# Mutating a nanobody against the sulfur reduction protein DsrE

The target was the bacterial sulfur reduction protein DsrE: MNTDGKEKLFVVVNASGFNNMGRVKTALMFATVAAGADYRSVLYTVQDGVDIMIKGEIGKHEKCVPGSPSLSRRLNEALDAGVEILCCSQAVKNKGVEKKDLITGVGIAGAMTLIQLTAQARGILTF

The starting nanobody, numbered sequentially along its chain, was: DVQLVESGGGLVHPGGSLRLSCAASGRTFSRYNMGWFRQAPGKDREFVAAISSSFNITYYADSVQGRFTISRDNDKNSVYLQMNSLKPEDTAVYYCAAKRRNRGRWRPENINYWGRGTQVTVSS

This is the structural model for those sequences.
Amino acid sequence: MNTDGKEKLFVVVNASGFNNMGRVKTALMFATVAAGADYRSVLYTVQDGVDIMIKGEIGKHEKCVPGSPSLSRRLNEALDAGVEILCCSQAVKNKGVEKKDLITGVGIAGAMTLIQLTAQARGILTF
Amino acid sequence: DVQLVESGGGLVHPGGSLRLSCAASGRTFSRYNMGWFRQAPGKDREFVAAISSSFNITYYADSVQGRFTISRDNDKNSVYLQMNSLKPEDTAVYYCAAKRRNRGRWRPENINYWGRGTQVTVSS
């Protein structure tokens, strides 16, 4: 791919939270795979997906499942692979969450950012 | 391909403010997320703040959240760090850093370009 031109962009949108951790893990896994395939990989979280990104919340909810990577492992793998994780600003506001409450390295972005990202994306997945 | 030059460091009393600047050269400035690290004597470089090249999304270390503000001016190819409510533990050499978007977390081993650093000293 051309390193001086447009980056190839992949966007994963996740609305799922702790009541469906399997979907959250799958969203993280595909975002990580996209980053590993040299895409600019963005995970955009809305609704209950924002809860995943609040400091300390994974530890309160995740369970040891034999043969399955934990939610915290999936999240750390995504961040280590360079997945850009963004929380919807309206969802953050509605939950009374401040930027300082989010996991370090997770950003906040508005709805127009998602629209612009998805309009540029080579692929989009929703969970 | 990118050269980074910091300025604005100095000596201030606790509670004071400083504004650091980082001027970037090169036509590829827009492809890099820009940030700041700092290194106190005897310690490793640590992440301070970053701003994305698109949409100006900001990120802060917990120790500076609410006190420091990062911004960028794409017309001047410059990044700024406004540091308010400074504490003695903020004393360090501050380094401007440029990182490609898909290079992992804000850690020293993932940084593509470093500035030379500017000293910030907070002392009564």

All structures and binding outcomes described here were computed rather than measured.

## T58Q

The first step replaced Thr58 in the binder's CDR2, whose backbone hydrogen-bonded to target Lys99. The binder ended up with weaker predicted binding than the starting design, which remained the template, the best design so far and the basis for the next mutation. Gln58 only grazed Lys99, suggesting that glutamine held the backbone less suitably for that bond.

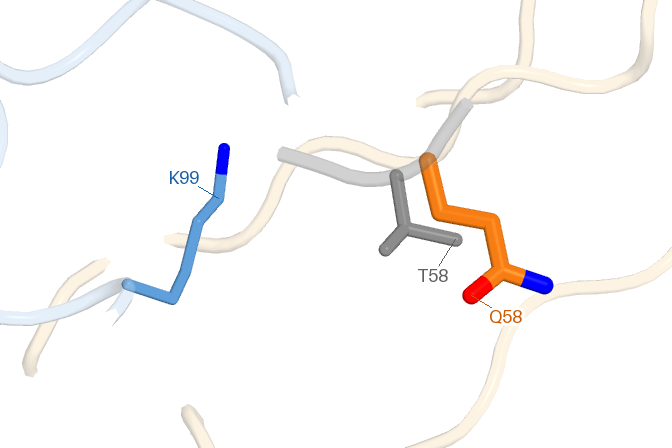
T58Q beside target Lys99, with the old side chain in gray, the new one in orange and the target in blue. Only one of the repeated predictions is pictured each time, with dashes for its possible hydrogen bonds; the text follows the consensus of the predictions, so the two can differ.

## I57H+Y59W+R107H

Binder Ile57 rested on target Leu86, Gly107 and Ala109, binder Tyr59 covered target Gly105, Val106 and Gly107, and binder Arg107 formed a salt bridge with target Asp80. With these mutations in place, predicted engagement was far worse than with the template, which was kept. No reliable pose emerged. A polar histidine or bulky tryptophan may have fitted the largely nonpolar surface poorly, but the lost charge could also have mattered.

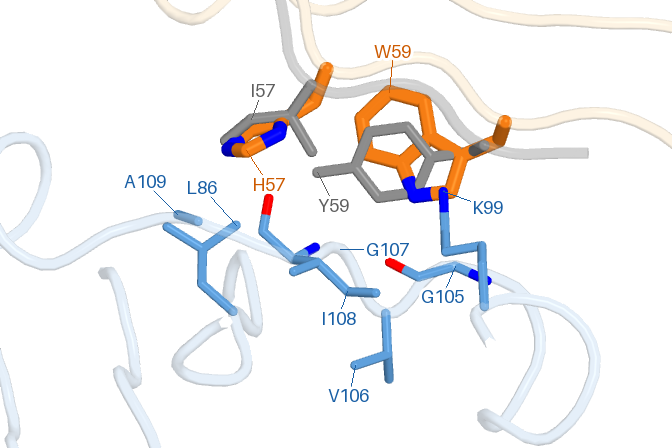
I57H+Y59W with target Leu86, Lys99 and Gly105 through Ala109.

## S53M

Binder Ser53 had no stable contact with the target. Methionine there was computed to be a probable impairment and was dropped. It made no stable contact either, while binder Asn102 shifted its hydrogen bond from target Asp38 to the backbone of target Tyr39. The contacts did not clearly explain the loss.

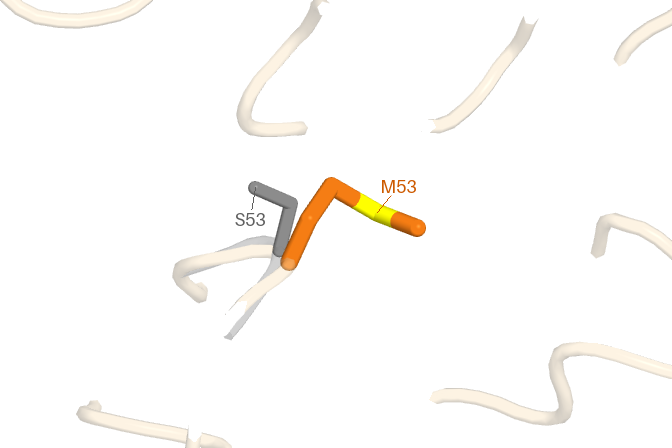
S53M, with no target residue near enough to draw.

## R101V

Arg101, in the binder's CDR3, lay against target Glu7 and Arg40, bridging to the former while close to the like charge of the latter. As for R101V, the binder was predicted to bind worse, and arginine stayed. Val101 touched only Glu7, and binder Tyr60 left target Lys99. Arginine's reach and salt bridge apparently outweighed any repulsion.

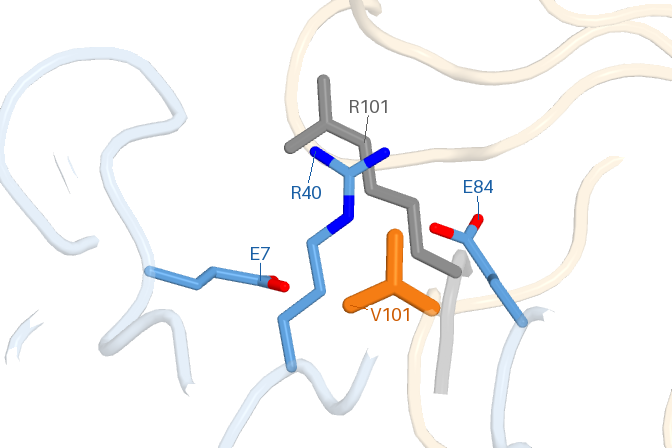
R101V among target Glu7, Arg40 and Glu84.

## R31Y+F55I+N102H

Arg31, in the binder's CDR1, had no lasting contact, binder Phe55 sat on the helical target residues Thr113, Gln116 and Leu117, and binder Asn102 hydrogen-bonded to target Asp38. With all three replaced, modelled engagement fell far below that of the template, which stood. The variant could not be placed with confidence, so no single mutation could be blamed.

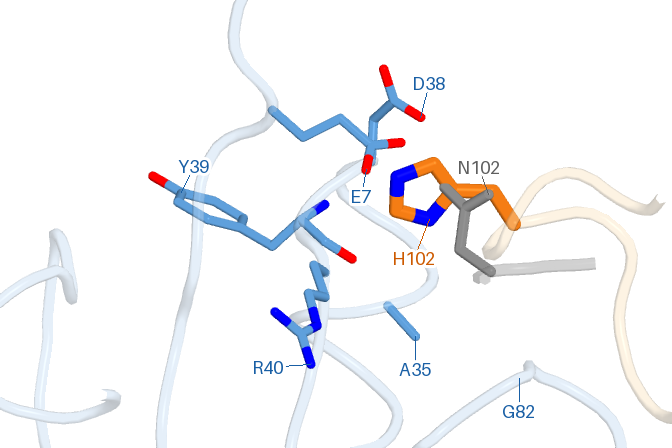
N102H near target Glu7, Asp38, Tyr39 and Arg40.

## R31K+F55E+R100G+I111V

Of these binder residues, only Phe55 had steady partners, target Thr113, Gln116 and Leu117. The prediction was a probable wash, and the template was unchanged. Glu55 still touched Thr113 and formed a salt bridge with target Arg40, though near the like charge of target Glu84. Binder Ser54 lost its hydrogen bond to Arg40, and binder Asn102 switched from target Asp38 to the Tyr39 backbone. The new charge pair may have offset the lost aromatic packing.

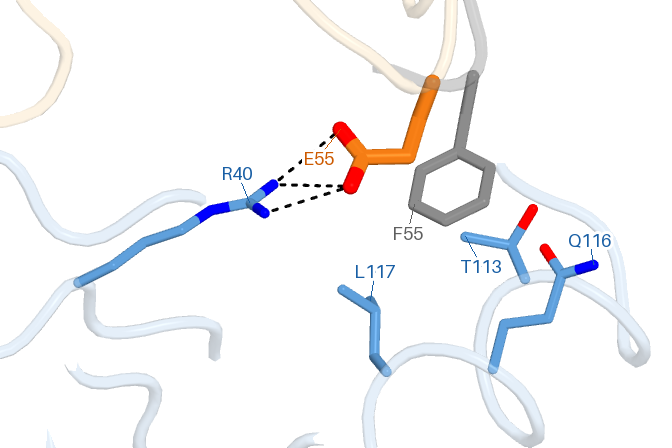
F55E with target Arg40, Thr113, Gln116 and Leu117.

## R31M+F55S+Y59F+R107Q

This step changed the binder's uninvolved Arg31, its Phe55 on the target's Thr113 helix, its Tyr59 over target Gly105 to Gly107, and its Arg107 at target Asp80. The binder ended up with far weaker predicted binding, and none of the mutations was kept. It had no dependable pose. Removing a ring, a hydroxyl and a charge together plausibly weakened several anchors at once.

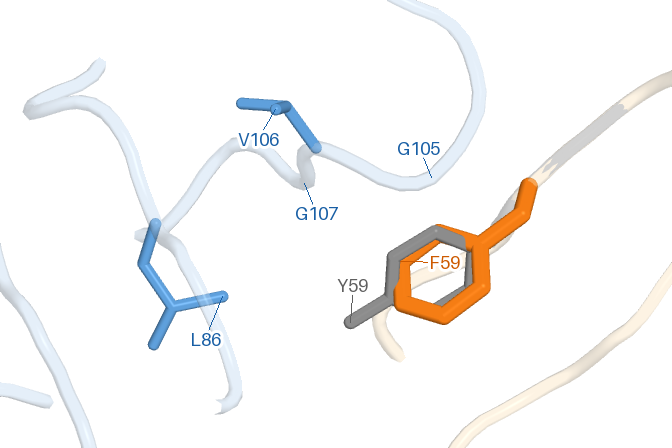
Y59F laid onto the earlier design's pose, with target Leu86, Gly105, Val106 and Gly107.

## S52N+S54E+T58D+R101F

In the binder, Ser52 lacked a stable contact, Ser54 hydrogen-bonded to target Arg40, the Thr58 backbone bonded to target Lys99, and Arg101 lay against target Glu7 and Arg40. With these mutations in place, the target was predicted to be engaged better, and the variant became the template.

Glu54 formed a salt bridge with Arg40, and Asp58 added one with Lys99 while preserving the backbone bond. Phe101 lay on target Arg40 and Glu84, which Asn52 merely brushed, and binder Arg100 took over the bridge to Glu7. Placing acids opposite basic target residues probably helped, although no mutation was tested alone.

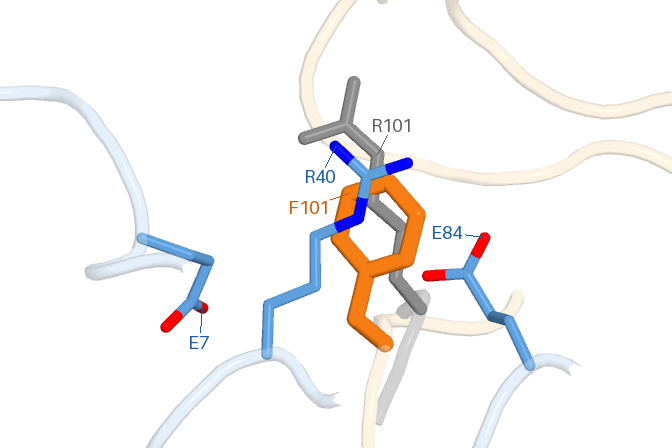
R101F among target Glu7, Arg40 and Glu84.

## N33Y+R100H+R107Y

In the new template, binder Asn33 had no steady partner, Arg100 bridged to target Glu7, and Arg107 only skimmed target Asp80. Their replacement probably made no difference to predicted binding and was not adopted. His100 and Tyr107 held no stable contacts. Binder Tyr33 and Tyr59 hydrogen-bonded to target Glu84, on which binder Phe101 no longer rested, so gains and losses may have cancelled.

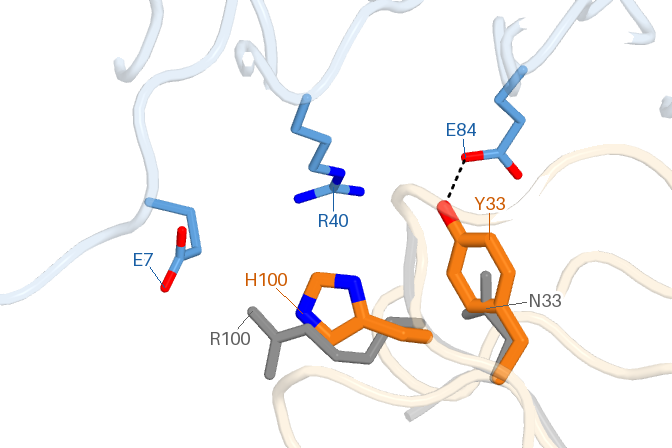
R100H+N33Y with target Glu7, Arg40 and Glu84.

## F55L+R100L+F101P+R105F

Binder Phe55 sat on the target's Thr113 helix, Arg100 paired with target Glu7, and Phe101 covered target Arg40 and Glu84. Binder Arg105 lay along target Leu79 and Asp80, with a salt bridge to the latter and a hydrogen bond to target Asn76. As for this combination, predicted binding ended up far worse, and the template was retained.

The binder adopted a different pose, with Leu55 on target Leu75, Asn76 and Ile103, and Pro101 on target Thr104. Phe105 met target Asp80 and Ala81, bonding backbone to backbone with Asp80, while Leu100 had no steady partner. Lost charges and a proline constraining CDR3 may have undermined the original arrangement.

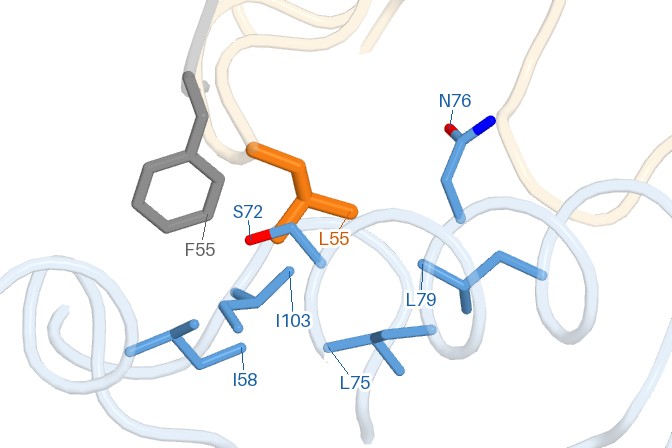
F55L with the old binder laid onto the new pose, near target Leu75, Asn76 and Ile103.

## R100H

Binder Arg100, the salt-bridge partner of target Glu7, was next mutated alone. With histidine in place, modelled engagement was about as good as with the template, which was kept. His100 made no stable contact, binder Glu54 gained a hydrogen bond to target Gln120, and binder Phe101 left target Glu84. The bridge from position 100 thus seemed dispensable or readily compensated.

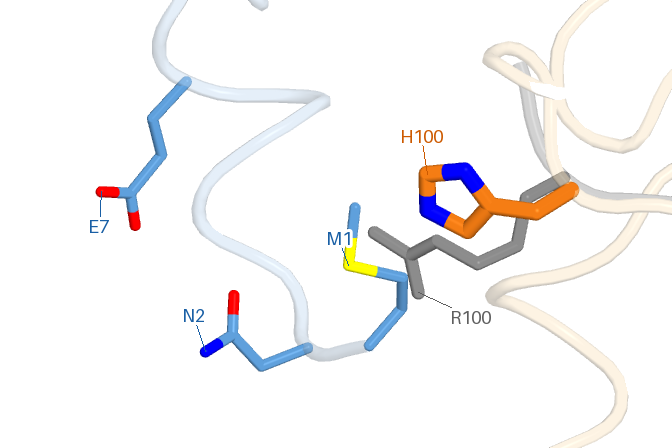
R100H beside target Met1, Asn2 and Glu7.

## E54S+Y59F+G104M+R105V

Binder Glu54 paired with target Arg40, and Tyr59 covered target Gly105 to Gly107. Binder Gly104 grazed target Leu79 through Gly82, and binder Arg105 held target Asn76, Leu79 and Asp80. The predicted effect was a probable large impairment, so the set was discarded. No convincing pose was found. Lost salt bridges and crowding by methionine were both possible causes.

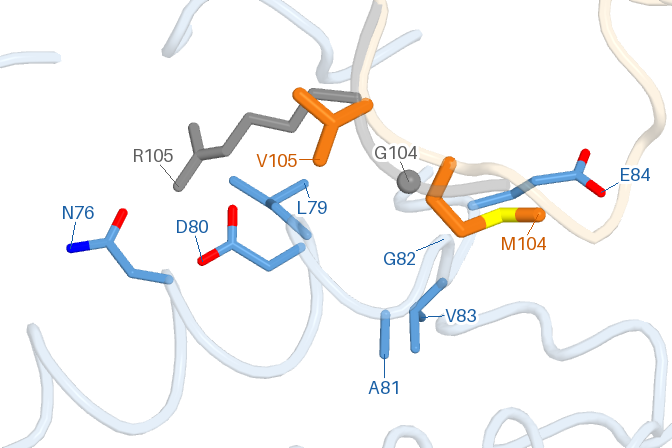
G104M+R105V laid onto the earlier design's pose, with target Asn76 and Leu79 through Glu84.

## N33Y

Binder Asn33, without a steady contact, was now replaced alone. The binder was predicted to bind about as well as before, and the template stayed. Tyr33 lightly touched target Arg40 and Glu84. As in the earlier combination, Glu84 gained a hydrogen bond from binder Tyr59 and lost its packing with binder Phe101, apparently an even exchange.

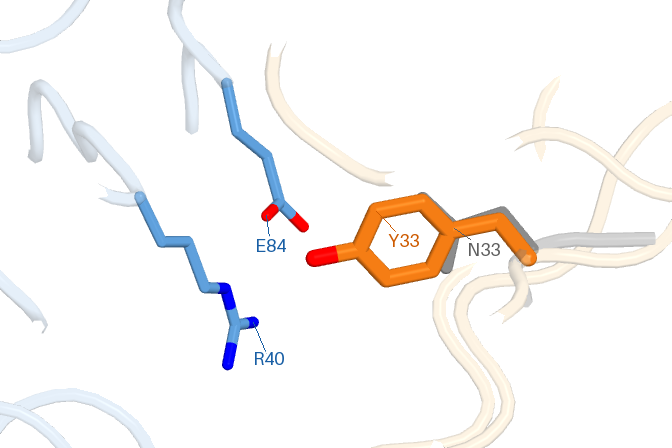
N33Y beside target Arg40 and Glu84.

## R31S+R100K+R105K

Binder Arg31 rested on target Gly5 in this template, Arg100 bridged to target Glu7, and Arg105 gripped target Asn76, Leu79 and Asp80. With these arginines replaced, expected engagement was far poorer, and the variant was set aside. Its pose was uncertain. Lysine preserves charge but lacks arginine's broad hydrogen-bonding head, which may have mattered at position 105, though the other mutations could have contributed.

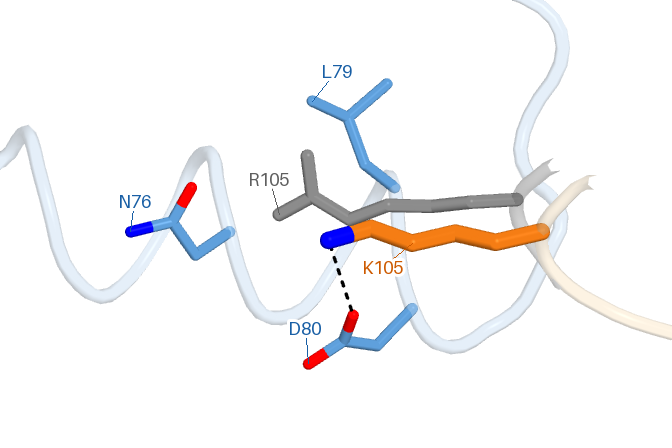
R105K with target Asn76, Leu79 and Asp80.

## F55L+I57L+D58A+R100G

Binder Phe55 lay on the target's Thr113 helix and Ile57 on target Leu86, Gly107 and Ala109, while Asp58 and Arg100 bridged to target Lys99 and Glu7, respectively. The computed verdict was a probable severe impairment, leaving the template in place. No trustworthy pose resulted. Reshaping the hydrophobic contacts while removing charged partners may have left CDR2 poorly anchored.

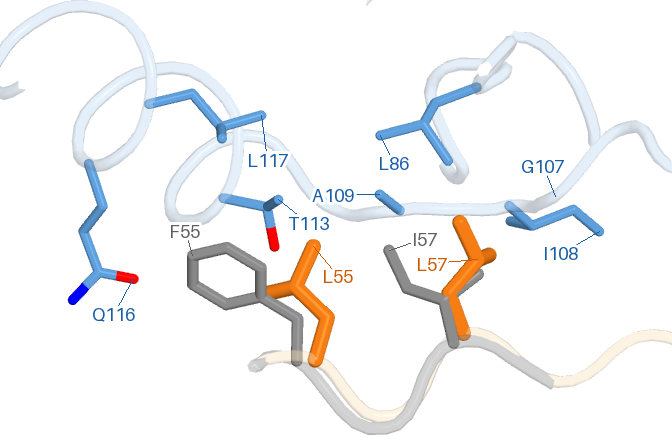
I57L+F55L laid onto the earlier design's pose, with target Leu86, Gly107, Ala109, Thr113, Gln116 and Leu117.

## E54D+R100S+F101R

Binder Glu54 paired with target Arg40, Arg100 paired with target Glu7, and Phe101 lay on target Arg40 and Glu84. As for these mutations, the binder ended up with better predicted binding, and all three entered the template. Asp54 kept the bridge to Arg40, and Ser100 had no stable contact. The restored Arg101 lay against Glu7 and Arg40 and bridged to Glu7. The shorter acid may have held Arg40 more snugly and tempered its repulsion of Arg101, but the contributions were not separated.

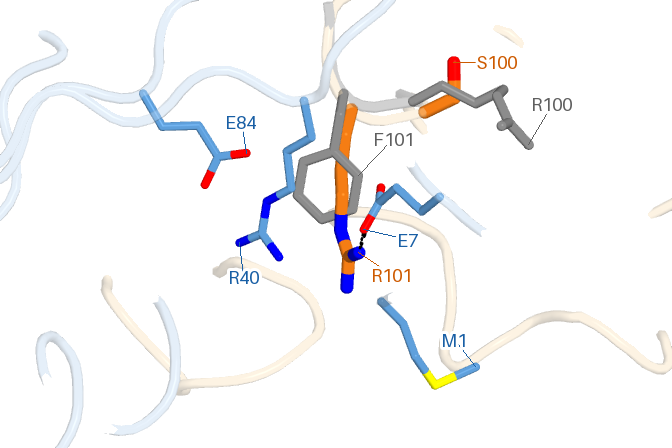
F101R+R100S with target Met1, Glu7, Arg40 and Glu84.

## R101G+G104A+R105K+R107H

Binder Arg101 touched target Glu7 and Arg40, and Gly104 skimmed target Leu79 through Gly82. Binder Arg105 and Arg107 both bridged to target Asp80, with Arg105 also holding target Asn76 and Leu79. With the mutations in place, the target was predicted to be engaged worse than by the template, which was retained.

Gly101 scarcely reached Glu7, Lys105 kept only its packing and bridge with Asp80, and Ala104 and His107 had no steady partners. Binder Asn102 and Arg103 gained contacts with Glu7, and Asn102 with target Glu84, while binder Ile57 left target Gly107. The new contacts apparently did not make up for those of the arginines.

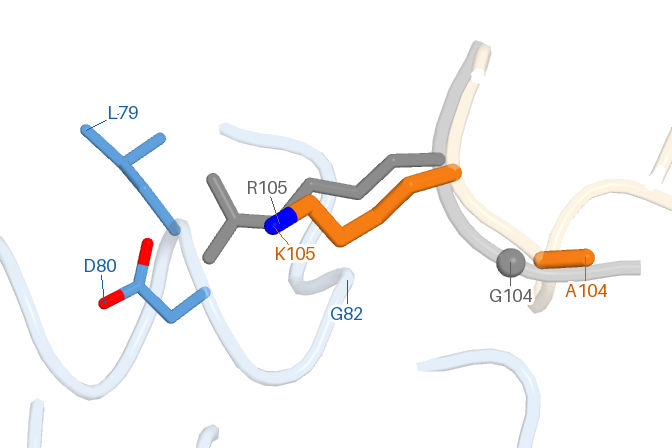
R105K+G104A with the old binder laid onto the new pose, beside target Leu79, Asp80 and Gly82.

## S100H

Binder Ser100 had no lasting contact with the target. Histidine there was computed to be a probable improvement and was carried forward. His100 made no steady contact itself, but binder Arg31 gained a hydrogen bond to the backbone of target Gly5 and replaced binder Arg101 in packing against target Glu7. The effect was presumably indirect, perhaps through loop shape. Histidine had only matched arginine here earlier, so its advantage seemed to depend on the residue replaced or on its neighbours.

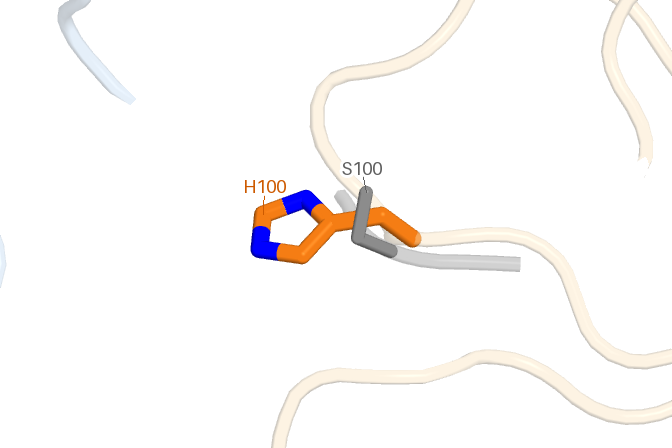
S100H, with no target residue near enough to draw.

## The resulting design

The best design carried S52N+S54D+T58D+R100H and was predicted to bind far better than the start, with a confidently modelled interface: DVQLVESGGGLVHPGGSLRLSCAASGRTFSRYNMGWFRQAPGKDREFVAAINSDFNIDYYADSVQGRFTISRDNDKNSVYLQMNSLKPEDTAVYYCAAKHRNRGRWRPENINYWGRGTQVTVSS

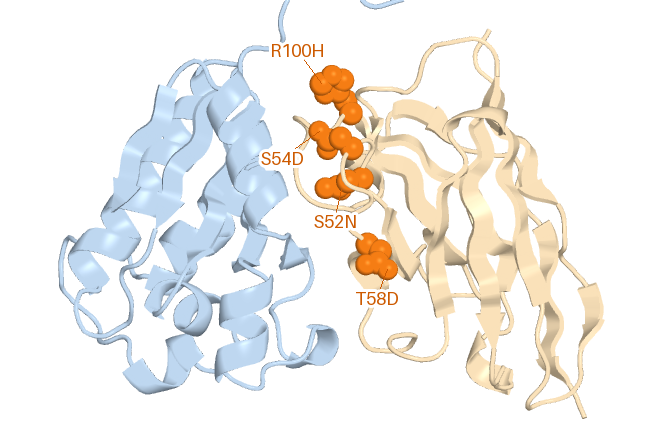
The final complex, with the target in pale blue, the binder in pale orange and side chains that differ from the start as orange spheres.

## What the predictions favored against DsrE

In CDR2, the predictions favored acids interspersed with hydrophobic side chains. Binder Asp54 and Asp58 paired with target Arg40 and Lys99. Binder Phe55 covered the target's Thr113 helix, Ile57 fitted against target Leu86, Gly107 and Ala109, and Tyr59 lay over target Gly105 to Gly107. In the binder's framework, Tyr60 and Gln65 rested on target Lys99, and Asp62 paired with target Lys55.

In CDR3, they favored arginines, with binder Arg101 reaching target Glu7, and Arg105 and Arg107 converging on target Asp80. Position 101 appeared to need a side chain large enough to lie on target Arg40, as arginine and phenylalanine did. Histidine was preferred to serine at position 100, where its arrival coincided with binder Arg31 engaging target Gly5 and Glu7.

The predictions argued against S53M, T58Q and R101V individually. Every combination that altered binder Ile57, Tyr59 or Arg105 also lowered predicted binding, even with conservative replacements, although none of these positions was tested alone. Loss of Phe55 was tolerated only in the variant where glutamate reached target Arg40. Overall, the predictions favored preserving these anchors and matching the target's charges around them.